The target was the flagellar FliJ protein.

Target sequence: MTSVKLLTRWLQMQQLRYDKALSQAMQARNEFQKQQQQLDYLQQVQSDYNCAEGTTMKSVNLAGRKNFQQLVQDMSDKQNVQVKQVEEKWKNLTEKLIAEKKKLKSLEKLLDRQVKKEQRKTNQAEAKALDEWQANRHTEKTD

Starting nanobody (numbered sequentially): QVQLQESGGGLVQAGGSLRLSCAASGNIFSDDSMGWYRQAPGKEREFVAAITLYGTPIYADSVKGRFTISRDNAKNTVYLQMNSLKPEDTAVYYCASRFSGYWGQGTQVTVSS

All structures and outcomes were predicted rather than measured, and may not reflect real binding.

## Step 1: positions 54 and 98

After mutation of binder tyrosine 54 to phenylalanine and arginine 98 to glutamine, predicted binding was far worse than that of the parent sequence. Arg98 had formed a salt bridge with target Glu108, which neutral glutamine cannot make. The variant could not be placed reliably, and neither mutation could be singled out.

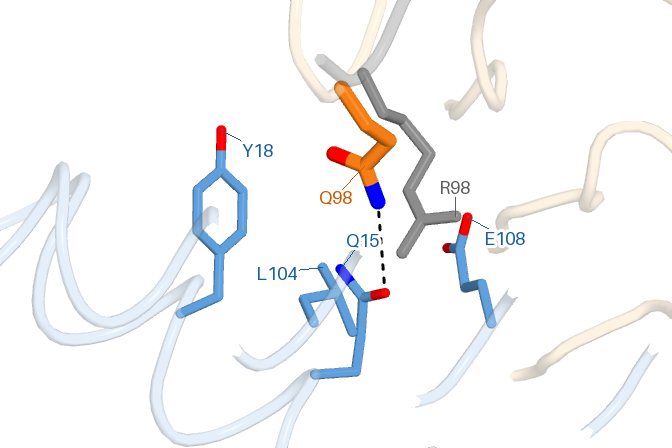
Arginine 98 (gray, old) to glutamine (orange, new), with target Gln15, Tyr18 and Glu108 (blue). These views use one predicted model apiece and draw its polar contacts as dashes; some don't hold up in repeat predictions, and the text doesn't count them.

## Step 2: position 98

With arginine 98 mutated to threonine, the binder was predicted to perform better, and it became the parent sequence. Thr98 rested against target Tyr18, giving up the salt bridge and hydrogen bonds to Gln15 and Tyr18. Binder framework residues Tyr37, Glu44 and Arg45 gained packing against target Leu22, Gln27 and Met26, respectively, which may have outweighed those losses.

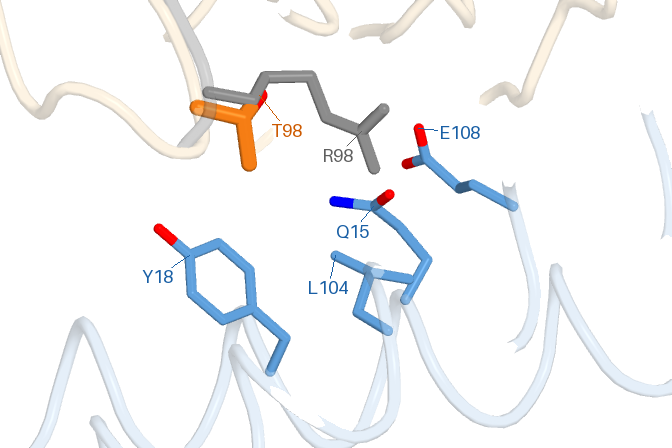
Arginine 98 to threonine, with target Tyr18 and Glu108.

## Step 3: positions 54, 56 and 98

Mutating tyrosine 54 to glycine, threonine 56 to asparagine and threonine 98 to lysine gave a tighter predicted complex, and all were carried forward. Gly54 replaced ring packing against target Asp112 with a backbone hydrogen bond. Asn56 also bonded to Asp112 and extended its packing from target Leu111 to Val115. The long, positive Lys98 restored the salt bridge to target Glu108 and the hydrogen bonds to Gln15 and Tyr18, and lay against Tyr18 and Leu104. Individual contributions were not separated.

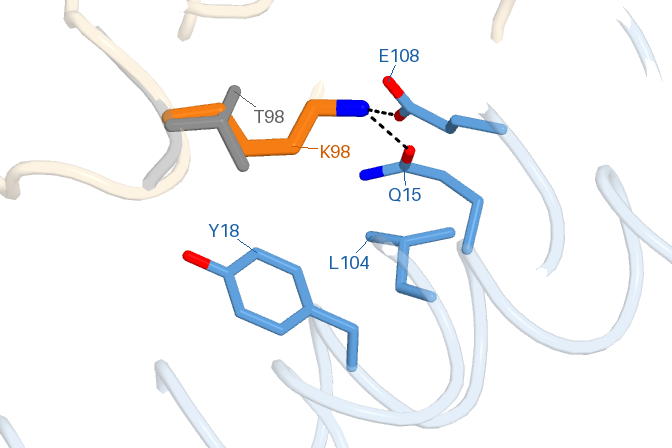
Threonine 98 to lysine, with target Gln15, Tyr18, Leu104 and Glu108.

## Step 4: positions 53, 56 and 99

With leucine 53 mutated to phenylalanine, asparagine 56 to alanine and phenylalanine 99 to valine, predicted binding worsened greatly. No dependable complex emerged. Alanine lacks the amide that suited target Asp112, and valine may be too small to cover target Lys101, Leu104, Lys105 and Glu108 as Phe99 had.

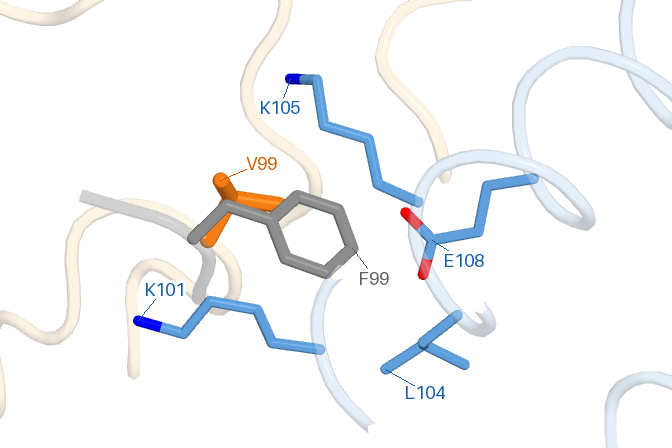
Phenylalanine 99 to valine, with target Lys101, Leu104, Lys105 and Glu108.

## Step 5: positions 53, 56 and 98

Mutating leucine 53 to lysine, asparagine 56 to phenylalanine and lysine 98 to tryptophan was predicted to reduce binding sharply. The binder's orientation was uncertain. Bulky rings replaced the polar partners of target Asp112 and Glu108, plausibly a poor match for this acidic surface.

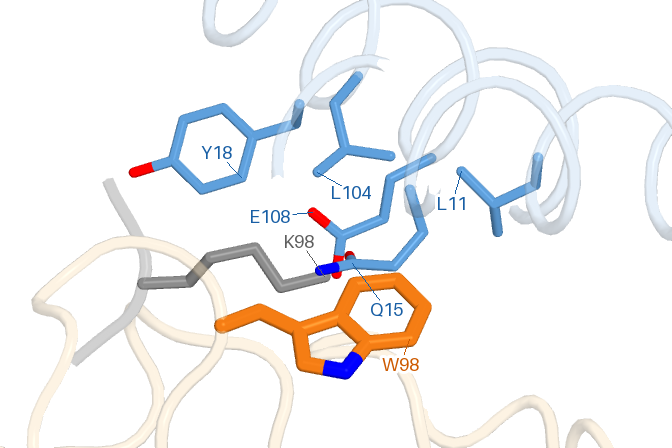
Lysine 98 to tryptophan, with target Gln15, Tyr18 and Glu108.

## Step 6: positions 33 and 56

After mutation of serine 33 to asparagine and asparagine 56 to serine, computed binding was far worse than that of the parent sequence. The positions kept their hydrogen bonds to target Glu108 and Asp112, respectively. The shorter Ser56 no longer reached target Val115, but packing was gained elsewhere, so the contacts did not explain so large a loss.

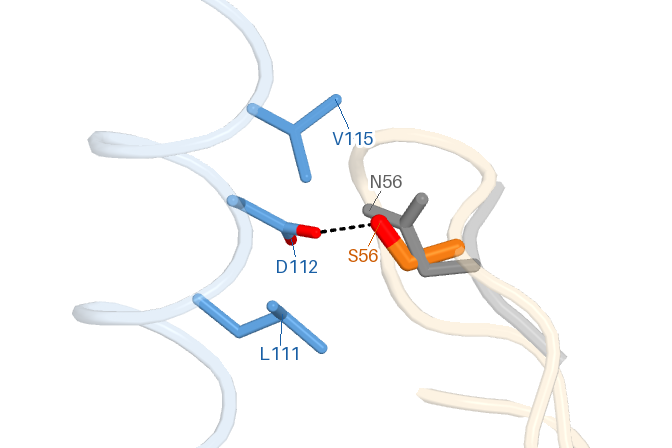
Asparagine 56 to serine, with target Leu111, Asp112 and Val115.

## Step 7: positions 53, 54 and 56

The form with leucine 53 mutated to valine, glycine 54 to arginine and asparagine 56 to glycine was predicted to perform worse than the parent sequence. Arg54 kept the backbone bond to target Asp112 but brought positive charge near target Lys116. Gly56 lost the hydrogen bond and most of the packing that asparagine had supplied. Repulsion and lost contact may both have contributed.

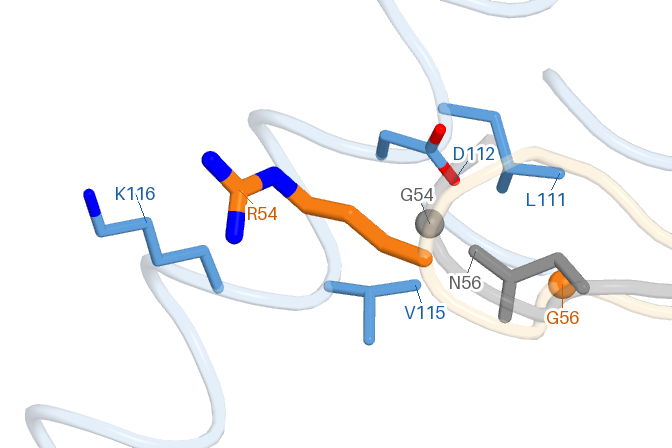
Asparagine 56 to glycine and glycine 54 to arginine, with target Leu111, Asp112, Val115 and Lys116.

## Step 8: position 54

The glycine 54 to lysine variant was expected to bind about as tightly as the parent sequence and was not retained. Packing against target Asp112 replaced the backbone hydrogen bond. Binder Ile58 and Tyr59 gained contact with target Gln12, while binder Phe47 left target Asp19, suggesting an even trade.

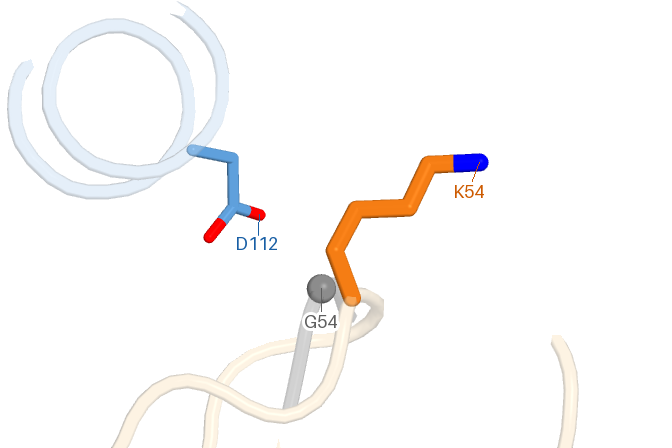
Glycine 54 to lysine, with target Asp112.

## Step 9: positions 33 and 53

With serine 33 and leucine 53 both mutated to glutamate, predicted binding worsened greatly. Ser33 had hydrogen-bonded to target Glu108, and Leu53 had grazed target Asp112. Repulsion between acidic side chains was a plausible cause, though no trustworthy structure was obtained.

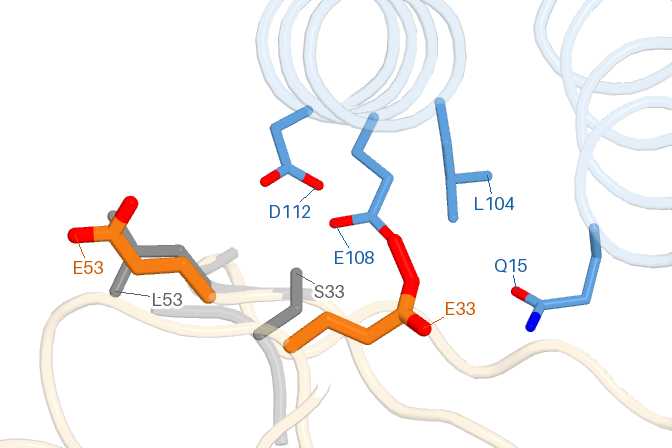
Serine 33 and leucine 53 to glutamate, with target Glu108 and Asp112.

## Step 10: positions 53 and 58

Mutating leucine 53 to aspartate and isoleucine 58 to phenylalanine was predicted to enhance binding, giving a new parent sequence. Whereas Ile58 had met only target Leu11, the broader ring also reached Gln15 and Glu108. The backbone of binder Tyr59 bonded to target Gln12, although binder Phe47 and Lys98 lost some packing. Asp53, like leucine, only brushed target Asp112. The contacts pointed toward the ring, but it was not tested alone.

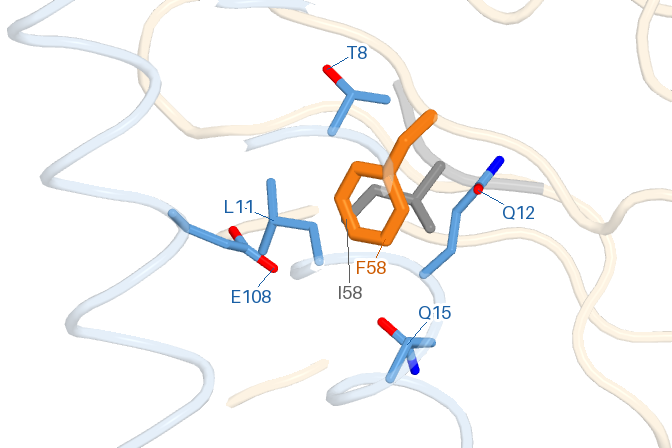
Isoleucine 58 to phenylalanine, with target Leu11, Gln15 and Glu108.

## Step 11: positions 54, 56 and 99

After mutation of glycine 54 to alanine, asparagine 56 to tyrosine and phenylalanine 99 to threonine, modelled binding was far worse than that of the parent sequence. Positions 54 and 56 stopped hydrogen-bonding to target Asp112, and Thr99 touched only Lys105 of the target patch that Phe99 had covered. New contacts, including those of Tyr56 with target Val4 and Thr8, apparently did not compensate.

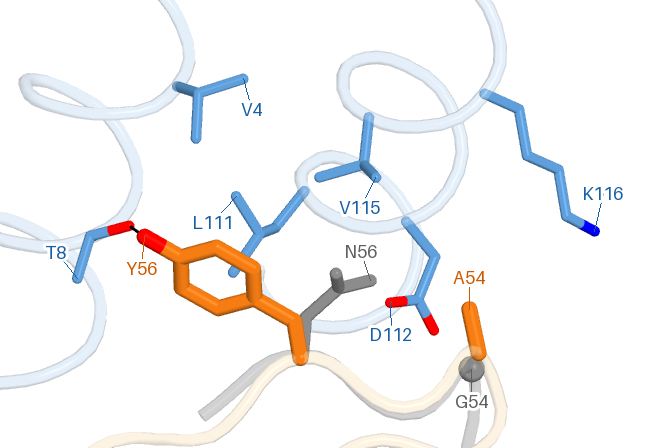
Asparagine 56 to tyrosine and glycine 54 to alanine, with target Val4, Thr8 and Asp112.

## Step 12: positions 33, 54 and 59

The form with serine 33 mutated to lysine, glycine 54 to leucine and tyrosine 59 to glycine was predicted to perform far worse than the parent sequence. The replaced residues had hydrogen-bonded to target Glu108, Asp112 and Gln12, respectively. Without a credible arrangement of the chains, the cause remained unclear.

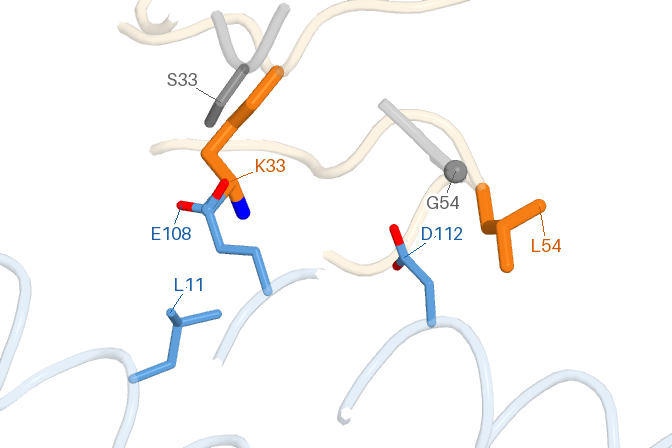
Serine 33 to lysine and glycine 54 to leucine, with target Glu108 and Asp112.

## Step 13: position 33

The serine 33 to arginine variant was expected to bind far less tightly than the parent sequence. Although arginine complements the charge of target Glu108, serine's hydrogen-bond partner, no convincing complex formed. Every variant with a larger residue here fared much worse whatever its charge, suggesting limited room.

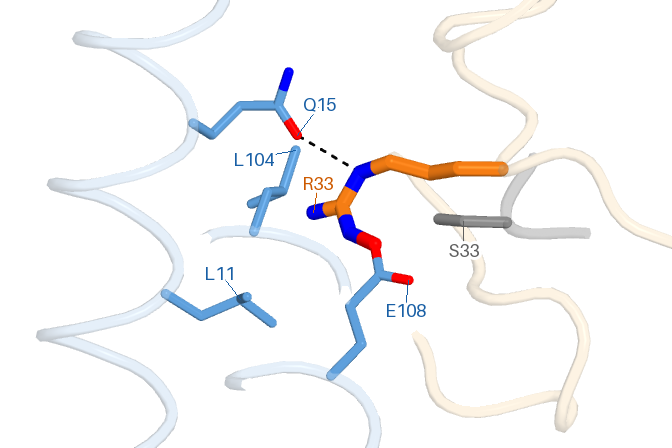
Serine 33 to arginine, with target Gln15, Leu104 and Glu108.

## Step 14: position 53

With aspartate 53 mutated to glutamine, predicted binding held about steady, and the parent sequence was kept. Both residues made only marginal contact with target Asp112, suggesting that negative charge at this binder position mattered little.

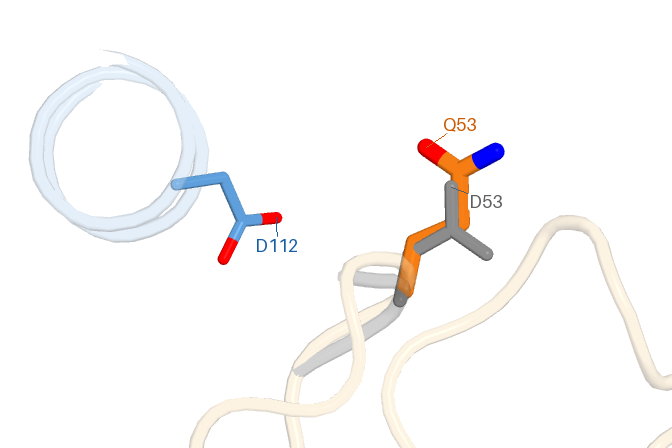
Aspartate 53 to glutamine, with target Asp112.

## Step 15: position 52

Mutating threonine 52 to lysine was predicted to reduce binding severely. Thr52 had lain against target Glu108 and hydrogen-bonded to Asp112. The variant could not be positioned with confidence; lysine may have been too long despite its complementary charge.

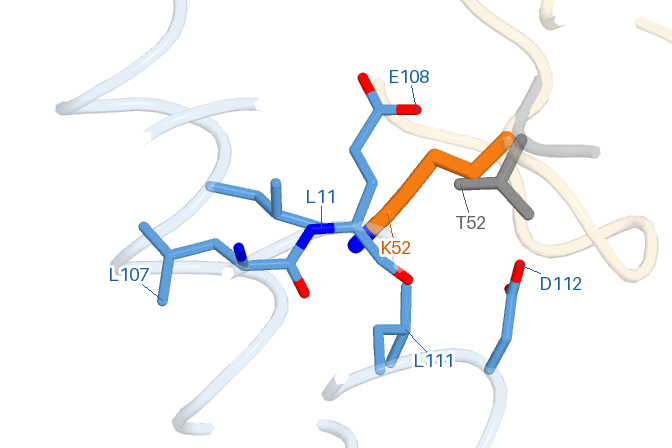
Threonine 52 to lysine, overlaid on the parent sequence's pose, with target Glu108 and Asp112.

## Step 16: position 52

After mutation of threonine 52 to asparagine, predicted binding was far worse than that of the parent sequence. Placement was again unreliable. Polarity alone seemed insufficient, suggesting that threonine's compact shape and hydroxyl suited target Glu108 and Asp112.

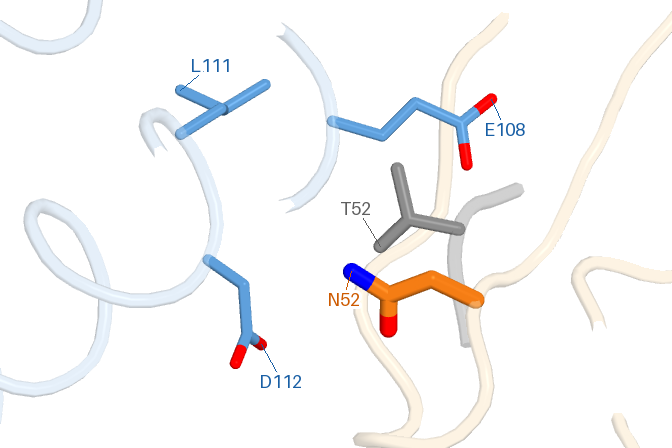
Threonine 52 to asparagine, with target Glu108, Leu111 and Asp112.

## Final design and target preferences

The best design came from step 10 and was predicted to bind far better than the starting nanobody. It carried Asp53, Gly54, Asn56, Phe58 and Lys98, and its interface was modelled with confidence.

Final sequence: QVQLQESGGGLVQAGGSLRLSCAASGNIFSDDSMGWYRQAPGKEREFVAAITDGGNPFYADSVKGRFTISRDNAKNTVYLQMNSLKPEDTAVYYCASKFSGYWGQGTQVTVSS

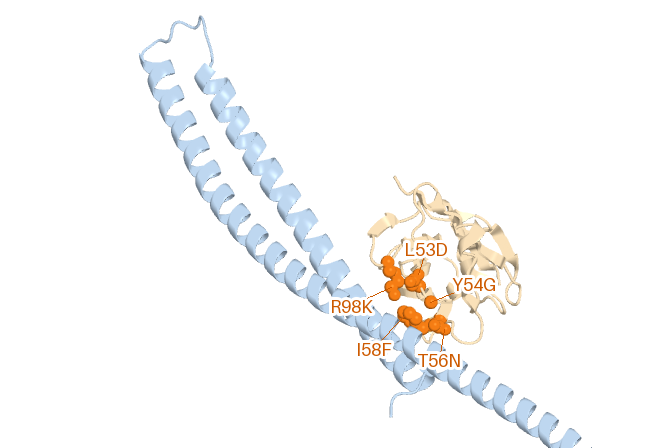
The final complex, with the target pale blue, the binder pale orange and mutated side chains as orange spheres.

The predictions favored compact polar partners for the target's acidic helical surface at Glu108 and Asp112: binder Ser33, Thr52 and Asn56. They also favored designs with binder Phe58 and Phe99, whose rings covered the surfaces around target Leu11 and Leu104, and with Lys98 linking target Gln15, Tyr18 and Glu108. Support for positions 56, 58 and 99, and for lysine at 98, came only from combined mutations. Binder position 53 accepted aspartate or glutamine, and position 54 glycine or lysine.

The predictions argued most directly against enlarging binder positions 33 or 52, even with a complementary charge. Combinations that shrank Phe99, replaced Asn56 or put tryptophan at 98 were also disfavored.